The starting design was a 93-residue minibinder with three helices, and its target was a DinB-like domain-containing protein from Exiguobacterium. How the two sat together was uncertain, because the binder could not be placed on the target with any confidence. All the structures and binding outcomes described here were computed, and none was measured.

Target sequence: MRHELTELQFAIDYYKSLERLSGEEWELPLAVDKWTVQECVSHLFLWDRYYLDHAVSKLPDERLTLVQTDYDEFNRLAVEYAHHIDALALLKKAIGVRRELVTLLDRLTDEQYERTYEGTFQPKVFVESFIAHDHHHQDQIDAALARLKRN

Starting binder sequence: GRRRRRRRRLERIFERIGKKILRKLFKKVKERGGNISQEDLRELLKELFQDDFEEILEDYDDDDDRKEVRKEHKKAYYKALFYFIIFFLMNRQ

The predicted pose of the binder on its target:
């Protein structure tokens, strides 16, 4: 397995570590006027699901179904989704989608992994970007939880 | 061969330009406090890439070479756009 795919897979362990959070911790805002922990996990899950459904699940087929997305609207819908799902059910979905992403990306040859599809999607760039995206939000969640424990 | 070596050179040129343009875009986002629309930022990215593209294209006079320059420019543009989208997602929250 490519080293960067193992980094992407580490999100699964991170999600498992959240299974023991209390209701108060799930509802904790990351900062004043920002998303809660649960809303943030929904955001991570739904972006994973979007790229699984419209790009990664189709590889190495050249034809994808990505569309030009209003990211503010997508994020608003991801926040709304968090309000209608149980936190543990959300974690199960997030783990499942991330596992499938890693499995499918690991099947690609080096050429297929580095290829650009439909002029817009390169699996290597996607993986690098989502590792950074994971760490960004994981740091926000960890900081918020640490602040709560100090109080 | 020769064509593959030329392609690699173009890839490096456009990769360097992509990094420069992303820095310019991130500076503009910071200056505006994030109050610029996604569509405006996409158009700005496209415009900045187009300027550098036209300058580079002037260095090549062969139709096959110019086609390869256009191909590598398009690849570099969409790579930069994807990195920008992810950066934007990280900073909207």

Every replacement was made in the binder, and each mutant was built on the running best and compared with it.

The predicted affinity conferred by I85M, I86V and M90D trailed that of the starting design. Late in the binder's third helix, these replacements reshaped two hydrophobic side chains and turned another into an acid. Neither design had a reliable placement, so contacts could not explain the decline, and the start remained the running best.

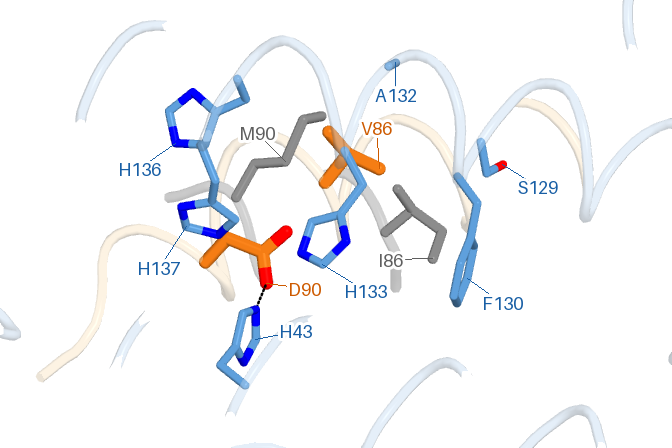
M90D and I86V near target His43, Ser129, Phe130 and His133, with old side chains in gray, new ones in orange and target residues in blue. Only one of the repeated predictions is pictured each time, with dashes for its possible hydrogen bonds; the discussion ignores those that don't recur across predictions.

The short version for L89A with R92Y: likely worse binding. The first replacement trimmed a leucine in the third helix to a methyl group, and the second exchanged a positive charge for an aromatic ring in the loop beyond. The binder's position stayed unresolved, leaving the cause open, and neither was kept.

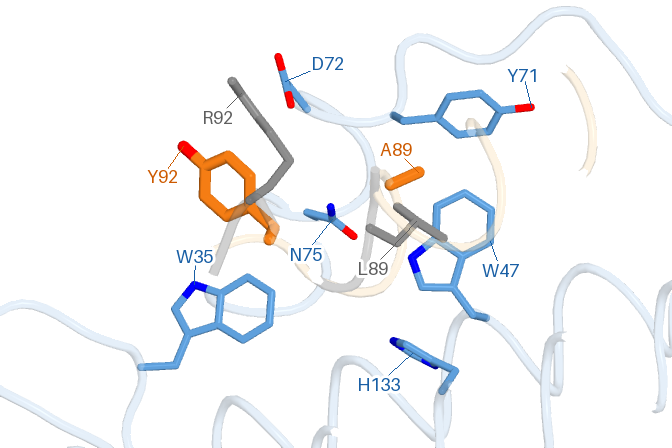
L89A and R92Y with target Trp35, Tyr71, Asp72 and Asn75.

In the computational screen, Y78L, I86A and N91D together were predicted to weaken binding. This mutant lost bulk at two positions in the third helix and gained a negative charge at its end. Again there was no dependable interface to interpret, and the starting design stayed in place.

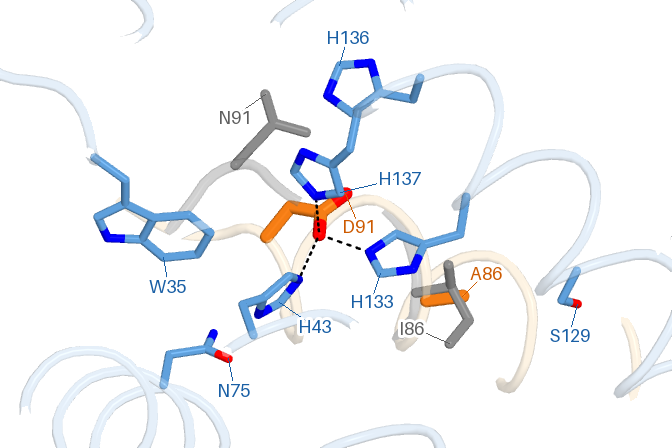
N91D and I86A near target His43, Ser129, His133 and His137, with the old binder laid onto the new pose.

The mutant carrying K75Y, N91D and R92P was predicted to be a better binder than the running best. It also settled into a defined position. In the third helix, binder Tyr75 lay against target Lys124 and Val125 and hydrogen-bonded to Glu128, while binder Asp91 formed hydrogen bonds with target His133, His136 and His137. In the following loop, binder Pro92 rested on target Trp35. A carboxylate is a good acceptor for histidine donors, and proline fits well against an aromatic face, so any of the replacements could have helped. All three were carried forward.

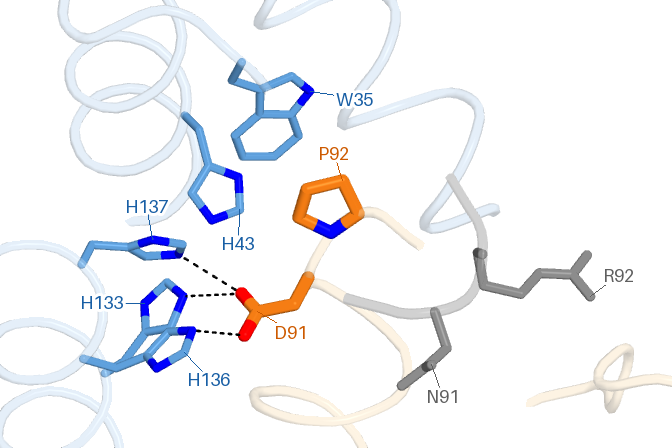
N91D and R92P near target Trp35, His133, His136 and His137, with the old binder laid onto the new pose.

With R42E, K74E and Y75E, modelled affinity fell below that of the running best. Binder Arg42, in the second helix, had only grazed target Thr120, as binder Lys74 had target Thr116. Binder Tyr75 had been more engaged, and an acid in its place would lose the ring's packing and might repel target Glu128. The mutant could not be placed reliably enough to check that idea, and it was dropped.

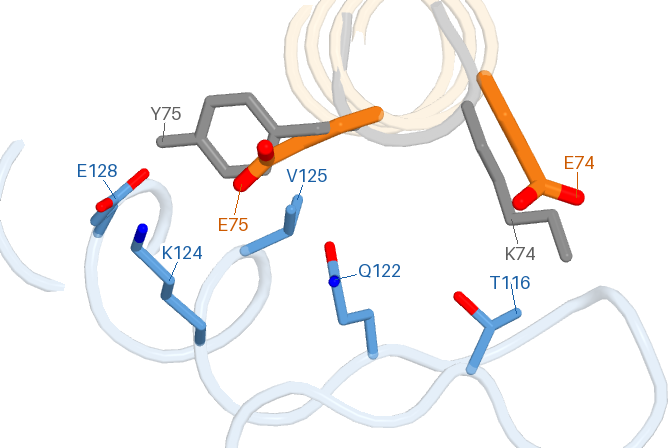
Y75E and K74E with target Thr116, Lys124, Val125 and Glu128.

The short version for F87H: binding was expected to be far worse. From the third helix, binder Phe87 had pressed against target Ala132, His133 and His136, and with histidine there the binder lost its defined position. Because this replacement came alone, it suggested that the patch favored a nonpolar ring over a smaller, polar one. The phenylalanine stayed.

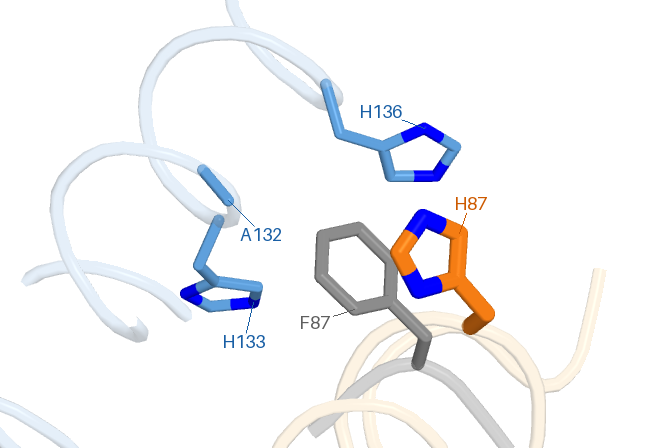
F87H beside target Ala132, His133 and His136.

The combination of I86Q, M90Q and D91Y was predicted to weaken binding greatly. Binder Ile86 had nestled against target Ser129, Phe130 and His133. Binder Met90 had lain on target Trp47 and Tyr71, with a backbone hydrogen bond to target Asn75. Glutamines would bring polar amides to these largely aromatic surfaces, while tyrosine removed the carboxylate that had faced the target's histidines. Any of these could explain why no clear binding mode remained, and all were discarded.

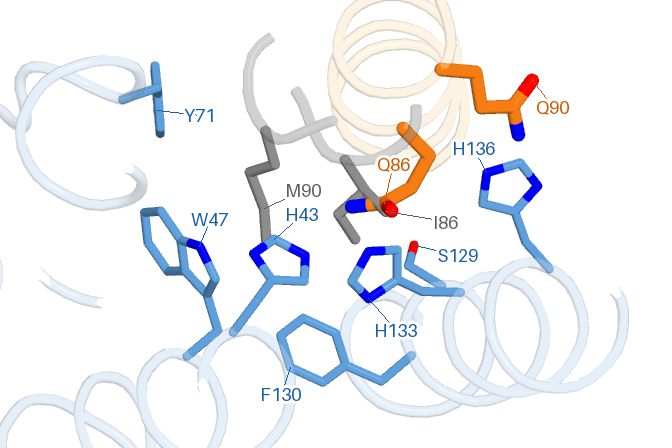
M90Q and I86Q near target Trp47, Tyr71, Phe130 and His133, with the mutant laid onto the earlier design's pose.

Against this target, the E39D, K74L and L89I mutant was modelled as a much poorer binder than the running best. Binder Glu39, in the second helix, had only brushed target Gln68, and binder Lys74 was similarly peripheral, whereas binder Leu89 had leaned on target Tyr71. Isoleucine branches closer to the backbone than leucine and may have fitted that ring less well. With no trustworthy placement, the cause stayed uncertain, and the running best was unchanged.

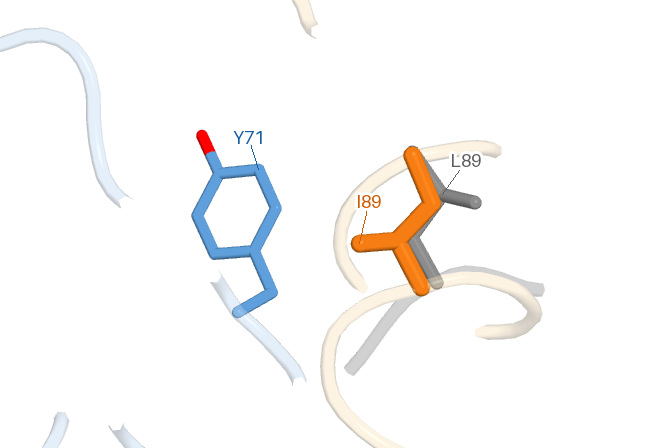
L89I beside target Tyr71.

The computed affinity conferred by F87I and P92F lagged far behind that of the running best. The binder gave up both the ring that had met target Ala132, His133 and His136 and the proline on target Trp35, and its position became uncertain. Alongside F87H, this hinted that binder position 87 needed a flat shape as well as hydrophobicity, although the loop replacement may have shared the blame. Neither was retained.

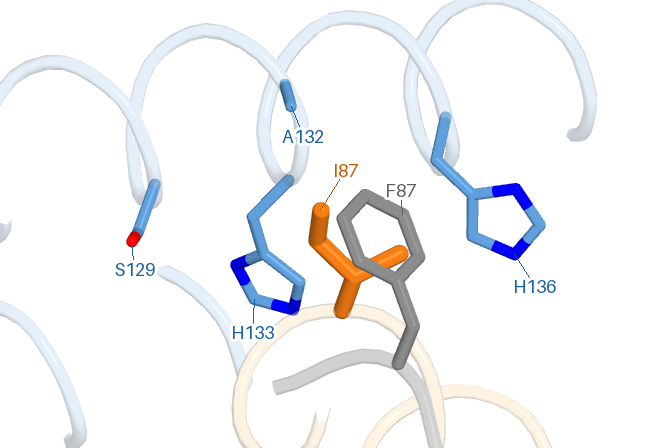
F87I with target Ser129, Ala132, His133 and His136.

In short, the prediction for Y77F, L89F and P92R was better binding. Binder Phe89 kept the contact that leucine had made with target Tyr71, now ring against ring. Restoring binder Arg92 traded the proline's contact with target Trp35 for a salt bridge to target Asp72. Binder position 77, in the third helix, had no lasting contact before or after. Elsewhere, binder Gln93 gained a hydrogen bond to the backbone of target Trp35, and binder Phe82 lost touch with target Phe121. The aromatic pairing and the salt bridge were plausible contributors, though neither was tested alone, and this mutant became the running best.

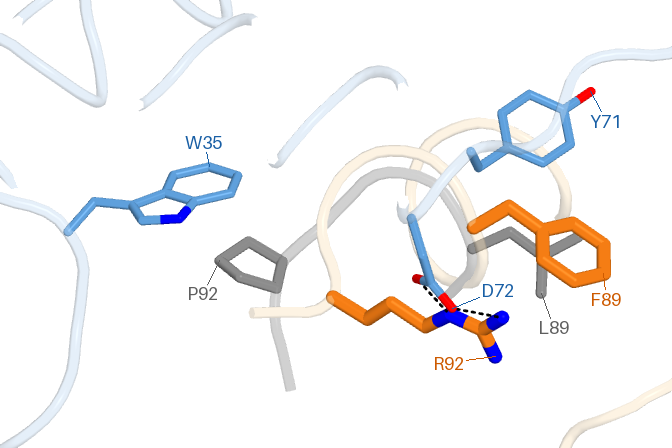
L89F and P92R with target Trp35, Tyr71 and Asp72.

In the screen, F82Y with D91Q was predicted to weaken binding sharply. Binder Phe82, in the third helix, had sat among target Tyr51, Val125, Phe126, Ser129 and Phe130, a mostly nonpolar pocket where an added hydroxyl might be hard to accommodate. Binder Asp91 had by then been hydrogen-bonding to target His43, His133 and His137, which a longer, neutral glutamine might do less well. The mutant had no convincing placement and was set aside.

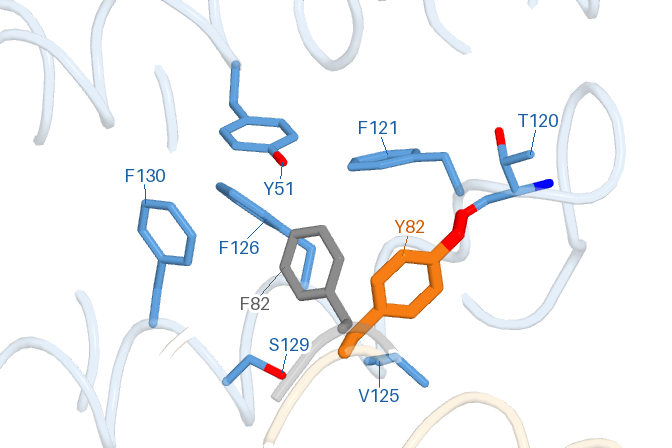
F82Y among target Tyr51, Val125, Phe126, Ser129 and Phe130.

The Q38E and Y83L mutant was computed to bind the target better than the running best. In the second helix, binder Glu38 preserved glutamine's hydrogen bond to target Tyr71 but no longer lay against target Gln68. In the third, binder Leu83 touched target Ser129, whereas the tyrosine had touched target Ala132. A charged acceptor may have suited the target's tyrosine hydroxyl, or the smaller leucine may have fitted more easily between the helices. Both replacements were kept.

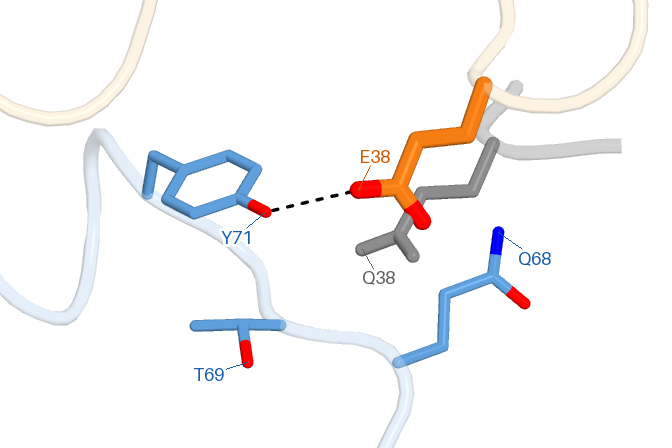
Q38E with target Gln68, Thr69 and Tyr71.

The affinity expected from I85M trailed that of the running best. Both side chains reached target Tyr71 from the third helix, so the contacts alone did not explain the difference. Methionine is more flexible and may have paid a greater price for being held in place. Binder Ile85 was retained.

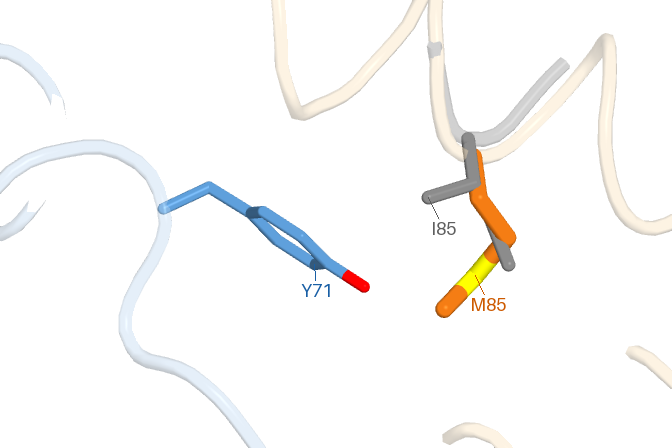
I85M beside target Tyr71.

The short version for Y75N with M90H: much weaker predicted binding. In the running best at this stage, binder Tyr75 lay against target Glu114 and Gln122 and hydrogen-bonded to the backbone of the former, while the shorter asparagine scarcely reached the latter. Binder His90 kept methionine's contacts with target Trp47, Tyr71 and Asn75, but met target His43 and lost target Phe130. Binder Phe89 also gained a backbone hydrogen bond to target Asn75. The lost packing, or a polar ring in aromatic surroundings, probably outweighed that gain, and the mutant was dropped.

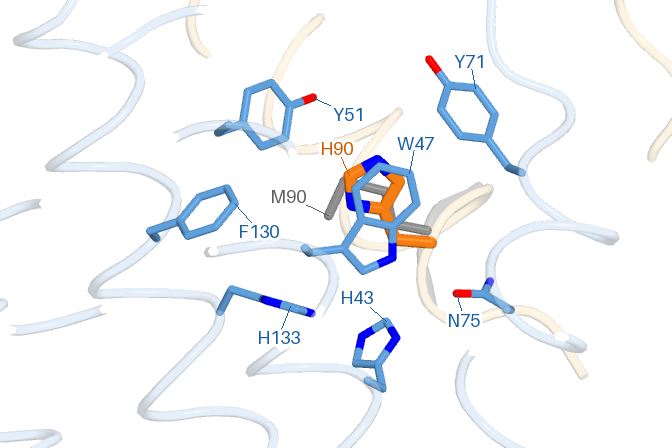
M90H among target His43, Trp47, Tyr71, Asn75 and Phe130.

On its own, Y78L was predicted to strengthen binding. Binder Tyr78 had rested on target Thr116 and hydrogen-bonded to the backbone of target Gly119. Leucine gave up that bond but lay against both Thr116 and Thr120 in this target loop, suggesting that a compact nonpolar fit was worth more here. It was carried forward. The same replacement had appeared in an early losing mutant, a reminder that a group's result on one background need not apply to each member on another.

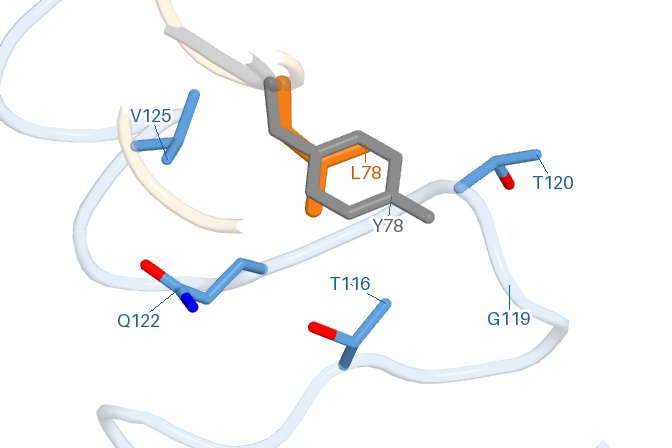
Y78L with target Thr116, Gly119 and Thr120.

The L78I, L83K and F89Y mutant was predicted to be a far worse binder than the running best. It altered the branching of the side chain on target Thr116 and Thr120, put a charge where leucine had met target Ser129, and added a hydroxyl to the ring on target Tyr71. Each could have disturbed close packing, but the binder could no longer be positioned with confidence, and none was kept.

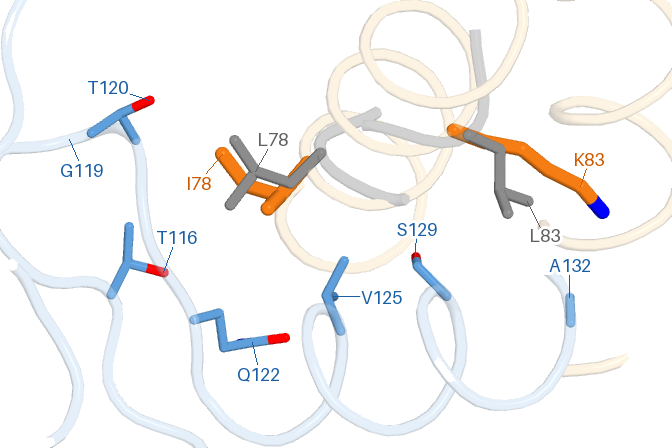
L78I and L83K with target Thr116, Thr120, Ser129 and Ala132.

The modelled affinity conferred by I21V and K74E exceeded that of the running best. Binder position 21, in the first helix, made no consistent target contact with either side chain. Binder Glu74 formed a hydrogen bond to target Thr116, which lysine had simply lain against. A carboxylate pairs well with a threonine hydroxyl, making this the more visible explanation, though an indirect effect of the valine could not be excluded. The earlier loss involving K74E may have reflected its companions or its background. Both replacements joined the running best.

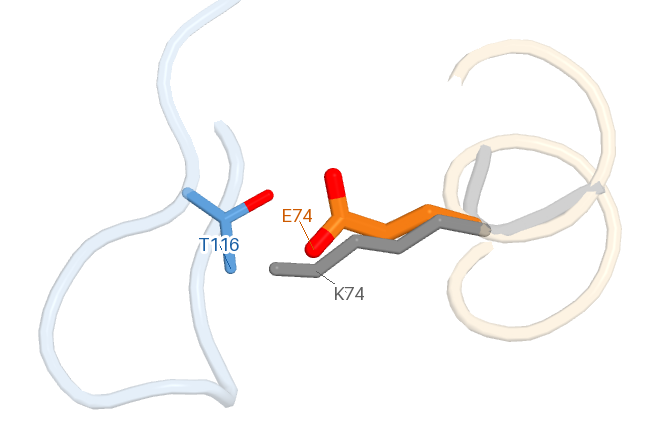
K74E beside target Thr116.

The short version for K46E with A76V: likely little or no change in binding. Binder position 46 in the second helix and position 76 in the third had no persistent contact with the target before or after, which probably explained why a charge reversal and some added bulk mattered so little. They were not carried forward.

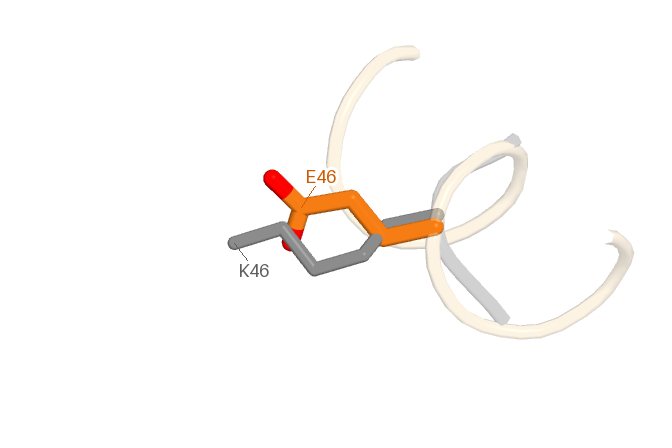
K46E, with no target residue close enough to be drawn.

The best design overall was therefore the mutant that introduced I21V and K74E. It also carried Q38E, K75Y, Y77F, Y78L, Y83L, L89F and N91D, with binder Arg92 back as it began. It was predicted to bind far better than the starting design, through a confidently modelled interface.

Final binder sequence: GRRRRRRRRLERIFERIGKKVLRKLFKKVKERGGNISEEDLRELLKELFQDDFEEILEDYDDDDDRKEVRKEHEYAFLKALFLFIIFFFMDRQ

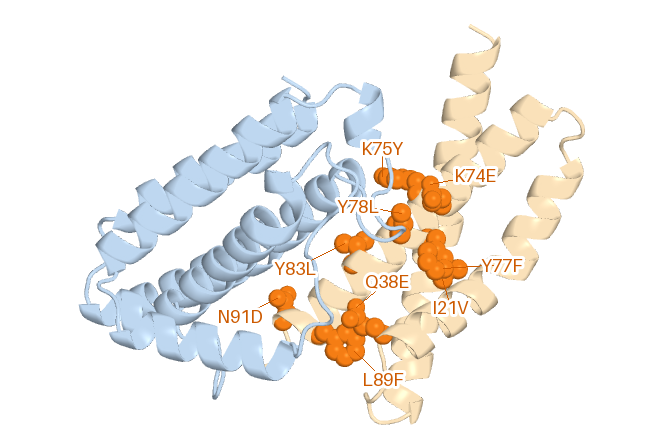
The whole final complex, with the target in pale blue, the binder in pale orange and side chains that differ from the start as orange spheres.

For this target, the predictions favored a hydrophobic face along the binder's third helix. Binder Phe82 occupied the pocket around target Tyr51, Phe126 and Phe130, with binder Ile86 alongside and binder Phe87 over target Ala132, His133 and His136. Binder Ile85, Phe89 and Met90 gathered around target Tyr71, the methionine also reaching target Trp47 and Phe130. Leucine was preferred to tyrosine at binder position 78, and the same exchange at position 83 was part of another gain.

Around that face, the favored design matched polar groups to specific partners. On the binder, Asp91 met the target's histidine cluster, Glu38 met target Tyr71 and Glu74 met target Thr116. Binder Tyr75 and Lys79 engaged target Glu128, binder Arg7 and Lys71 formed salt bridges with target Glu114, and binder Arg42 hydrogen-bonded to target Thr120. At the binder's tail, Arg92 paired with target Asp72 and Gln93 held the backbone of target Trp35.

The clearest things to avoid, each tested alone, were histidine at binder position 87 and methionine at position 85. The predictions also went against mutants that made binder positions 82, 83, 86 or 90 more polar, or removed the ring at 75 or the acid at 91, though those replacements always came with others. Overall, they favored keeping the central side chains nonpolar and closely fitted, with charges placed where the target offered a partner.